# Side-chain substitutions in a minibinder against transcription elongation factor GreAB

The surface covered by the modelled binder was a patch of strands, loops and an adjoining helical segment in the C-terminal half of the target, transcription elongation factor GreAB from a Verrucomicrobiales bacterium. The binder was a 78-residue design with three helices.

Target sequence, possibly one domain of the protein: MDKQDIFQQVLTRLQDQCSTMLQAAQSSHDAATGSESKSEGKYDTRGLEASYLASAQAEQYENLKQAIHNLNGFIVSNGDEISHVQPGNIVEVESGGYIQHYFLLPSGGGVSLDYEGQDIVTVTPDTPVYQAILGCDKGDLVEEQDLLILDIL

Starting binder sequence: DEEKEKILKELLKELKEVKKEAKKFFDSEKKSGKSSSEVFIHISLFKKLWRQAKKEFGDDFEEAEKEKKEFKEIFKSN

Predicted starting complex, target first:
């Protein structure tokens, strides 16, 4: 499992989401402020609804940009011998009879990948699972999350 | 009491058996380099049995703690 390759795929997924969010925000902004809505805008609730949507999408866009910026400064190393779960690790766990991989990142949580047939999801310090597995060893039973640590990558 | 001690003995027996099976399958998979559903079935069973034992008997469950430590060691060697 190549962590640097996986990290790049996470960044690519986030950048794609960012582009989609920008296009959506621009479309909503154009609907709210377009020349055609100018003639009807005083009493037309479609313009007002588009303005609220554009503002929410712009906020999500800005949050996603900040997440990507924070990740660009984060260093992911491969092949280190690891004794405890640390930020930047991919943690293989058994959960409910299934294997899951958690990629511990400072931002960009909730990204799901299928890498060489393995399910990987990114988690951040504000999530319960990140907090529960940080510092754990291989073979630790994390009872509050019903997880067993199988490997730390 | 007598009923609780019987339940404890059964739980410990099951923990030891599931641990033994998990180790058996894990060692076999280490040779092949692939995980199998057999290991995860026994991990899931061990987690359920451990949770039950802790819920029923609390911190006065030294024998189960030994089984948990030995279960952890299965995975630390890899």
């Amino acid at each position: 499992m190549d962590k640097q390759d996986i990290f790049q795929q996470v960044l690519t997924r986030l950048q794609d989401q960012c582009s989609t969010m920008l296009q959506a925000a621009q479309s909503s902004h154009d609907a709210a402020t377009g020349s055609e809505s100018k003639s009807e805008g005083k009493y037309d609730t479609r313009g007002l609804e588009a303005s609220y949507l554009a503002s929410a999408q712009a906020e999500q866009y800005e949050n996603l940009k900040q997440a990507i910026h924070n990740l660009n400064g984060f260093i992911v190393s491969n092949g280190d011998e690891i004794s405890h779960v640390q930020p930047g690790n991919i943690v293989e766990v058994e959960s409910g009879g299934y294997i899951q991989h958690y990629f511990l990142l400072p931002s960009g949580g909730g990204v799901s990948l299928d890498y060489e047939g393995q399910d990987i999801v990114t988690v951040t310090p504000d999530t319960p699972v990140y907090q529960a597995i940080l510092g754990c060893d291989k073979g630790d039973l994390v009872e509050e999350q019903d997880l067993l640590i199988l490997d730390i990558l | 009491d007598e009923e609780k001690e019987k339940i404890l003995k059964e739980l410990l027996k099951e923990l030891k058996e599931v641990k033994k099976e998990a180790k058996k399958f894990f060692d076999s998979e280490k040779k092949s380099g692939k995980s199998s559903s057999e290991v995860f079935i026994h991990i899931s069973l061990f987690k359920k049995l451990w949770r039950q034992a802790k819920k029923e008997f609390g911190d006065d469950f030294e024998e189960a703690e030994k089984e948990k430590k030995e279960f952890k060691e299965i995975f630390k060697s890899n």

All structures were computed, and effects on binding were estimated from the modelled interfaces rather than measured. A script chose the substitutions, and each variant was built on and compared with the best design so far, called the template. The starting design, which could not be placed reliably on the target, was the first template.

## 1. I43->V and F75->Y

Combining I43->V in binder helix 2 with F75->Y in helix 3 was predicted to be deleterious. One substitution shortened an aliphatic side chain, and the other added a hydroxyl to an aromatic ring. Neither design had a dependable placement, so the result could not be traced to a contact or to either change.

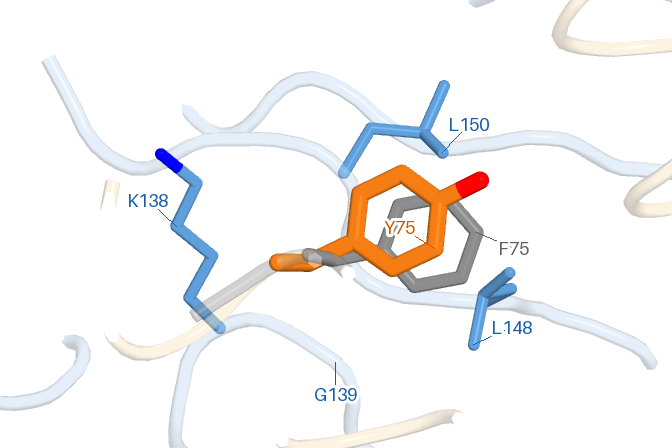
Binder F75->Y, with the old side chain in gray, the new one in orange, and target K138, G139, L148 and L150 in blue. Throughout, dashed lines are the polar contacts of just the one model drawn; the discussion ignores those that don't recur across predictions.

## 2. K47->R

The K47->R substitution in binder helix 2 was predicted to be deleterious. It kept the positive charge while replacing an amine with a broader guanidinium group. The binding mode remained uncertain and offered no explanation.

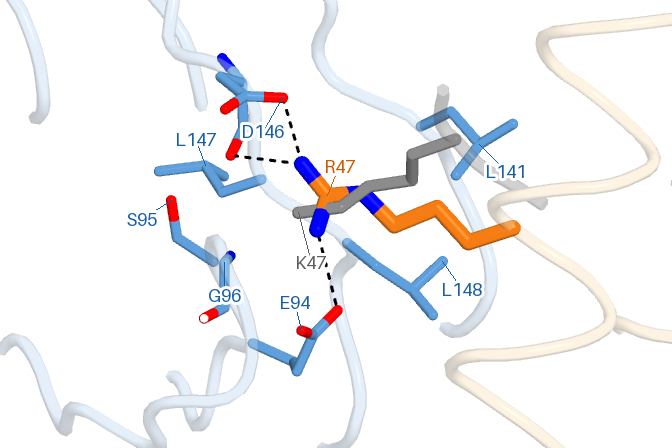
Binder K47->R with target E94, L141, D146 and L148.

## 3. S35->P and K47->R

Pairing S35->P, in a binder loop, with K47->R was predicted to be deleterious. Proline restricts the backbone and can stiffen a loop, but no well-defined complex emerged. Since K47->R had also lost ground alone, the contribution of the proline was unclear.

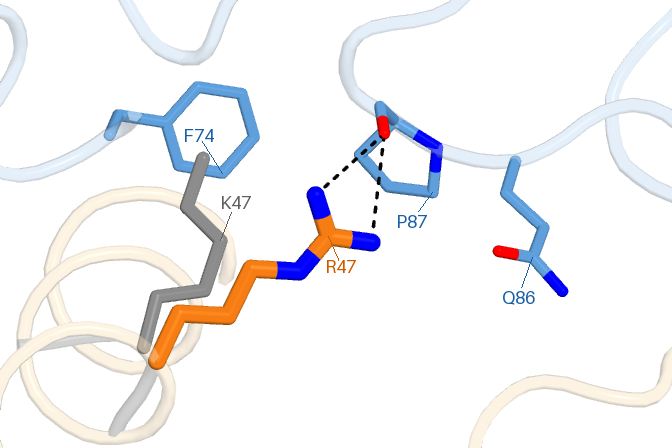
Binder K47->R with target F74, Q86 and P87, the old binder superposed on the new pose.

## 4. R51->V

In binder helix 2, R51->V was predicted to be deleterious. A long cationic side chain gave way to a small, beta-branched one that generally suits helices less well. There were no trustworthy contacts to show whether charge or shape mattered.

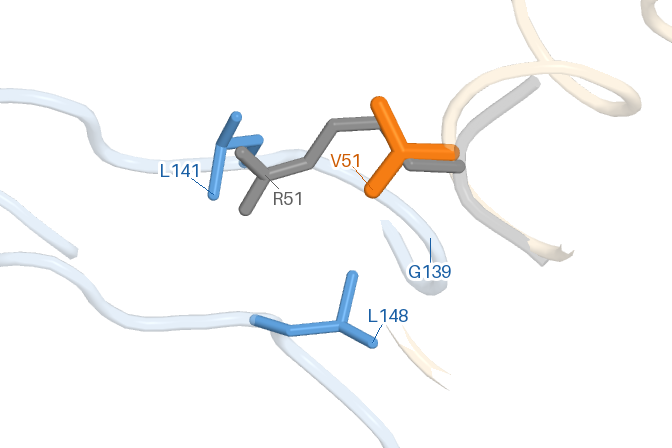
Binder R51->V with target G139, L141 and L148, the old binder superposed on the new pose.

## 5. K72->R

A deleterious effect was predicted for K72->R in binder helix 3. The exchange preserved the charge, and with the binder's position still unresolved, its cost had no evident structural cause.

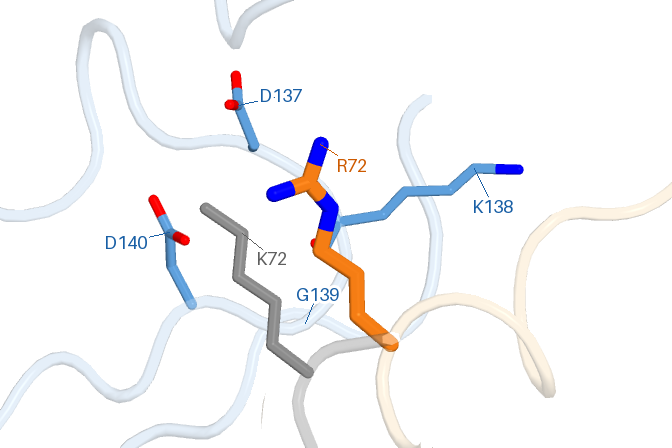
Binder K72->R with target D137, K138, G139 and D140.

## 6. K47->F

Introducing an aromatic ring into binder helix 2 through K47->F was predicted to be deleterious. Trading a charge for hydrophobic surface did not settle the binder on any site, leaving no contacts to interpret.

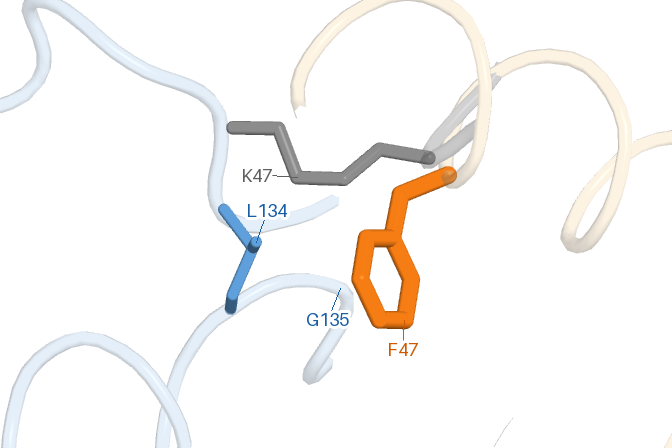
Binder K47->F with target L134 and G135, the old binder superposed on the new pose.

## 7. R51->N

The binder variant R51->N was predicted to be deleterious. Asparagine, like valine before it, removed the charge and reach of arginine. That shared loss may have mattered, although the models were too uncertain to confirm it.

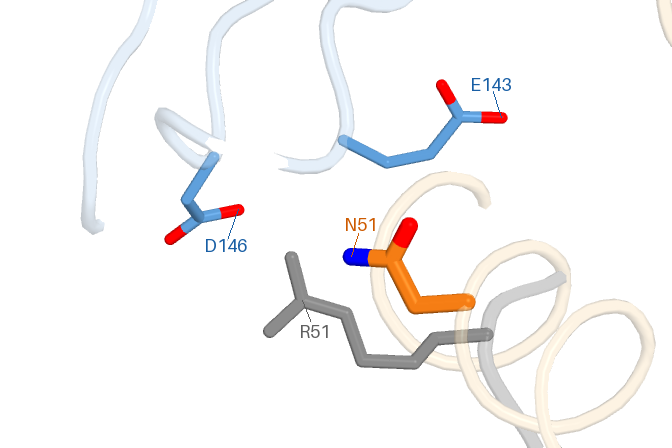
Binder R51->N with target E143 and D146.

## 8. N78->D

At the binder's C-terminus, N78->D was predicted to be deleterious. It added a negative charge to the loop residue ending the chain. The complex stayed poorly defined, and the reason for the decline was not apparent.

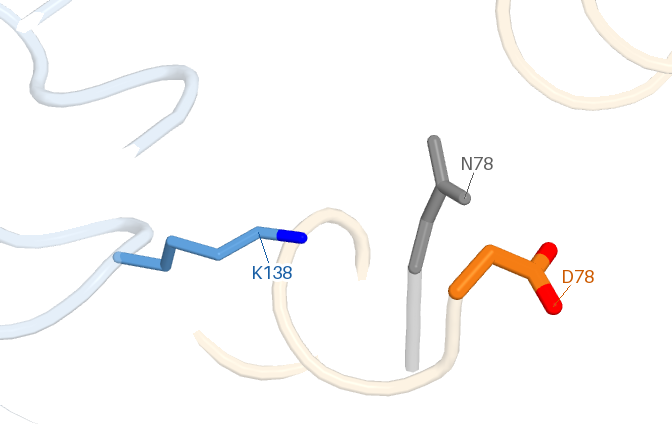
Binder N78->D with target K138.

## 9. K47->Q

The K47->Q substitution was predicted to be deleterious. Glutamine kept this binder position polar but removed its charge, again without a reliable placement. Lysine had thus outperformed cationic, aromatic and neutral polar replacements, for reasons these models did not reveal.

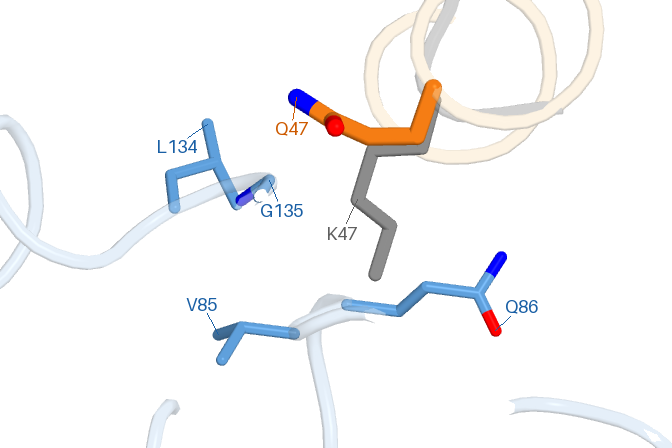
Binder K47->Q with target V85, Q86, L134 and G135, the old binder superposed on the new pose.

## 10. F75->V

Made alone in helix 3 of the starting design, F75->V was predicted to be strongly beneficial. The binder now adopted a well-defined position, with V75 resting against target G139 and L148. On the same helix, binder F71 met target L148, and binder K76 lay against target K138.

Because glycine has no side chain, target G139 allows a close approach to the loop backbone. Compact valine plausibly fitted there better than a bulky ring, a reading consistent with the earlier tyrosine variant, though that one carried a second change. This variant became the template.

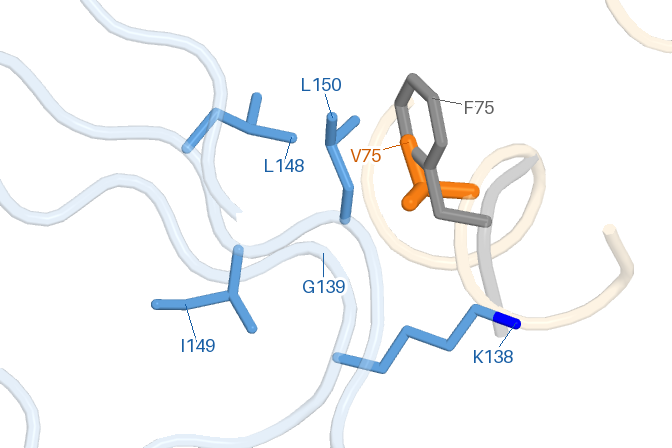
Binder F75->V with target K138, G139, L148, I149 and L150.

## 11. F71->L and K76->F

Together, F71->L and K76->F in binder helix 3 were predicted to be strongly deleterious. In the template, F71 had contacted target L148 and K76 had contacted target K138, whereas the variant could no longer be placed with confidence. Leucine may have covered target L148 less well, or phenylalanine may have been ill suited to the charged target loop. The two effects were not separated.

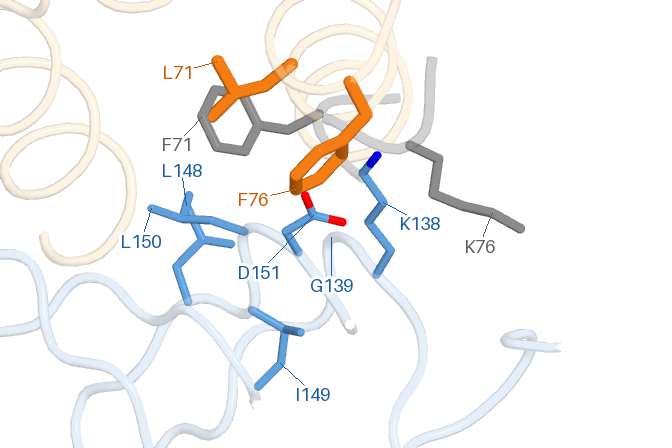
Binder F71->L and K76->F with target K138, G139, L148 and L150.

## 12. F40->I

The F40->I substitution in binder helix 2 was predicted to be beneficial. Phenylalanine had lain against target E94, I99 and L150. Isoleucine stayed in touch with E94 and I99 but exchanged L150 for the target loop residue G97.

As at binder position 75, a smaller aliphatic side chain replaced a ring and met a target glycine. This suggested that close fit counted for more than hydrophobic bulk near these loops. I40 was carried forward with V75.

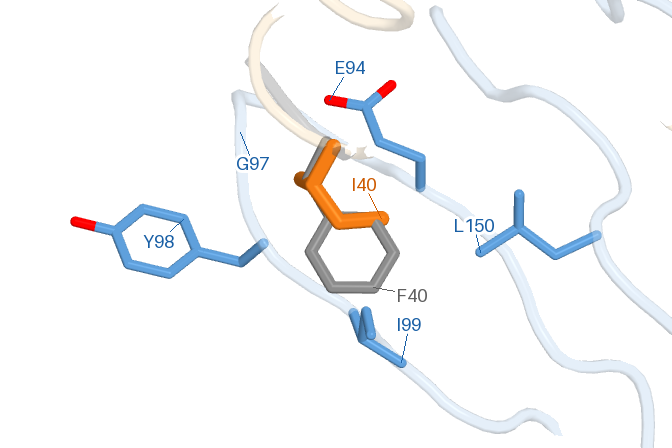
Binder F40->I with target E94, G97, Y98, I99 and L150.

## 13. K47->I

On this template, K47->I was predicted to be strongly deleterious. Binder K47 had formed salt bridges with target E94 and D146, donated hydrogen bonds to their backbones, and lain along target L141, D146 and L148. Isoleucine retained only the contacts with L141 and L148. A new contact between binder R51 and target D146 did not make up the difference.

Lysine appeared to suit this site because its methylene chain could cross the leucines while its amine reached the acidic side chains and backbone carbonyls. Isoleucine could supply only the nonpolar part. The earlier setback with arginine, although on a poorly placed template, hinted that geometry mattered as well as charge.

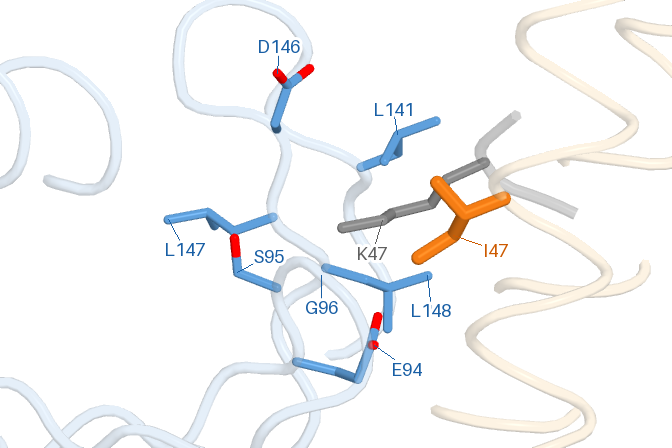
Binder K47->I with target E94, L141, D146, L147 and L148.

## 14. K4->S and I43->L

A beneficial effect was predicted for K4->S in binder helix 1 combined with I43->L in helix 2. Position 4 had no persistent contact with the target before or after. Binder I43 had touched target E94 and L148, while L43 touched only L148. Binder S44 now lay against target E94 and formed a hydrogen bond to it, and binder K47 gained a contact with target L147. Packing was lost between binder W50 and target E143, and between binder V75 and target L148.

Leucine branches farther from the backbone than isoleucine, which favors helices and may have left room for the serine to meet the target carboxylate. A contribution from K4->S could not be excluded, however. Both substitutions entered the template.

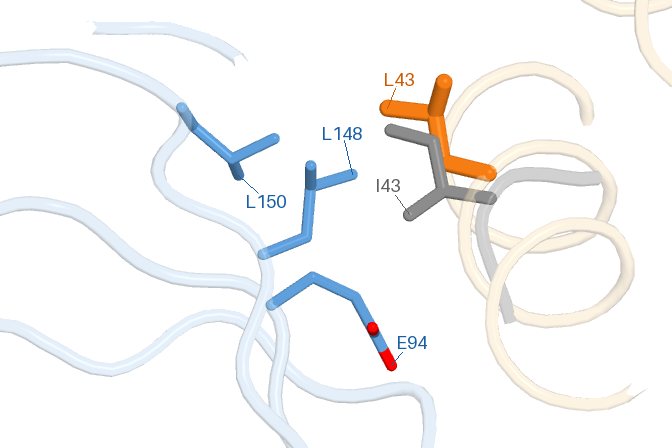
Binder I43->L with target E94, L148 and L150.

## 15. L43->V and K72->N

The variant carrying L43->V and K72->N was predicted to be strongly deleterious. Binder K72 had rested on target D137 and G139 and formed salt bridges with D137 and D140, but the shorter, neutral asparagine kept only the G139 contact. Binder V43 touched target E94 and L150 in addition to L148. Binder S44 lost its hydrogen bond and packing with target E94, and binder K47 left target L147, while K47 and V75 both regained contact with target L148.

The added nonpolar contacts apparently did not offset the lost polar ones. Valine resembled isoleucine at position 43, in that each touched target E94 while the serine hydrogen bond was absent. Either substitution, or both, could have caused the decline.

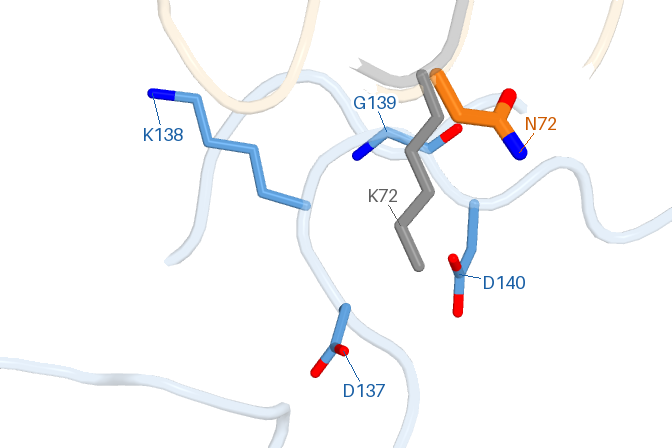
Binder K72->N with target D137, K138, G139 and D140.

## 16. K68->Q and K72->L

Replacing two lysines of binder helix 3, through K68->Q and K72->L, was predicted to be strongly deleterious. K68 had leaned on target L141, and K72 had paired with target D137 and D140. Without them, the binder had no dependable orientation. Loss of positive charge facing an acidic loop was a plausible cause, although neither change was tested alone.

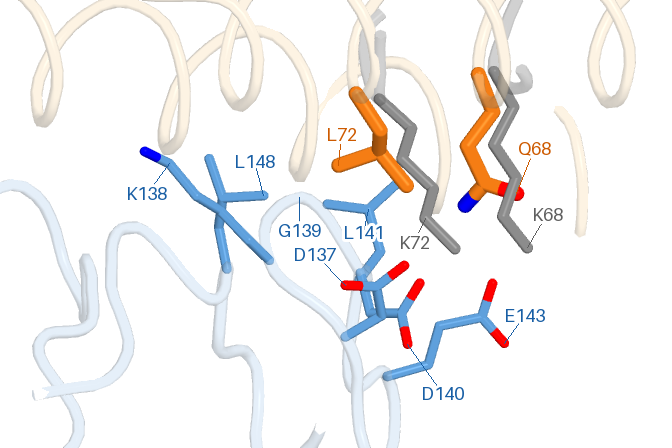
Binder K68->Q and K72->L with target D137, G139, D140 and L141, the variant superposed on the template's pose.

## 17. K72->Q and V75->E

The combination of K72->Q and V75->E in binder helix 3 was predicted to be strongly deleterious. It removed the amine that had engaged target D137 and D140 and put a carboxylate where valine had met target G139. The complex became poorly defined. Lost salt bridges, repulsion from the target aspartates and the cost of burying a charge were all possible contributors.

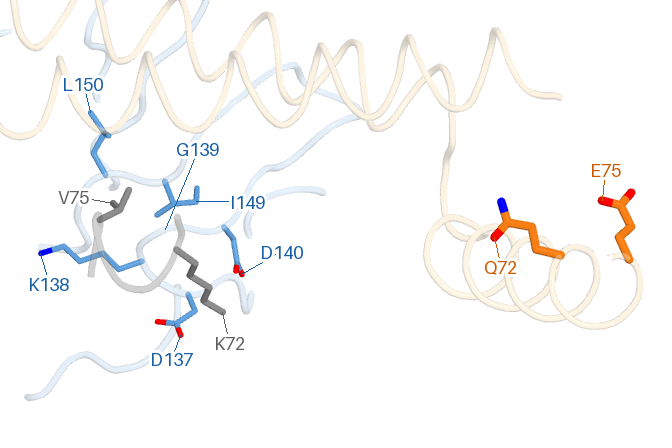
Binder K72->Q and V75->E with target D137, K138, G139 and D140, the variant superposed on the template's pose.

## 18. F46->I and F71->P

A strongly deleterious effect was predicted for F46->I in binder helix 2 together with F71->P in helix 3. F46 had only grazed target L141, whereas F71 had sat against target L148. No reliable binding mode survived. Proline lacks a backbone amide hydrogen and may have disrupted helix 3, but F46->I might also have disturbed the binder's own packing.

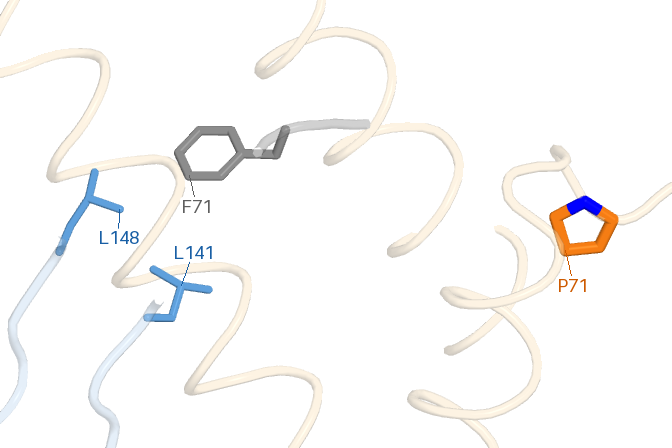
Binder F71->P with target L141 and L148, the variant superposed on the template's pose.

## The resulting design and the target's preferences

The best design was variant 14, which carried K4->S, F40->I, I43->L and F75->V. Its interface was modelled with confidence, and it was predicted to be a large improvement on the start.

Final binder sequence: DEESEKILKELLKELKEVKKEAKKFFDSEKKSGKSSSEVIIHLSLFKKLWRQAKKEFGDDFEEAEKEKKEFKEIVKSN

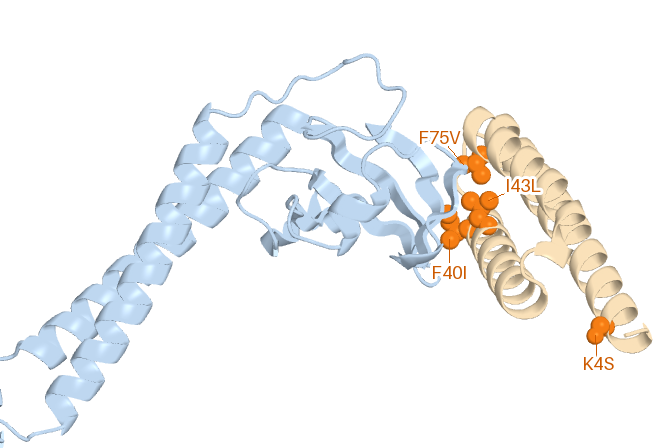
The whole final complex, with the target in pale blue, the binder in pale orange and the side chains that differ from the start as orange spheres.

The predictions favored a binder whose helices 2 and 3 covered the hydrophobic target residues I99, L141 and L148 and offered polar partners to the surrounding acids. Lysine was preferred at binder position 47, where it bridged target E94 and D146, and at position 72, facing target D137 and D140. Further salt bridges joined binder R51 to target D146, binder K54 to target E143, and binder K76 to target D137. Binder S44 and W50 formed hydrogen bonds to target E94 and E143, respectively, and binder W50 and K68 covered target L141. Positions 44, 50 and 54 were never varied, so their roles rested on contacts alone.

For the nonpolar contacts, the models favored compact aliphatic side chains opposite the target's loop glycines: valine at binder position 75 against G139, and isoleucine at position 40 against G97 and I99. Leucine at 43 and phenylalanine at 71 covered target L148, although these positions were changed only in double substitutions. The predictions argued against aromatic rings at binder positions 40 and 75 and against every tested replacement of K47, R51 or K72, including arginine for either lysine. On the weaker evidence of paired changes, they also disfavored beta-branching at 43, proline at 71 and a negative charge at 75, beside the target's acidic loop.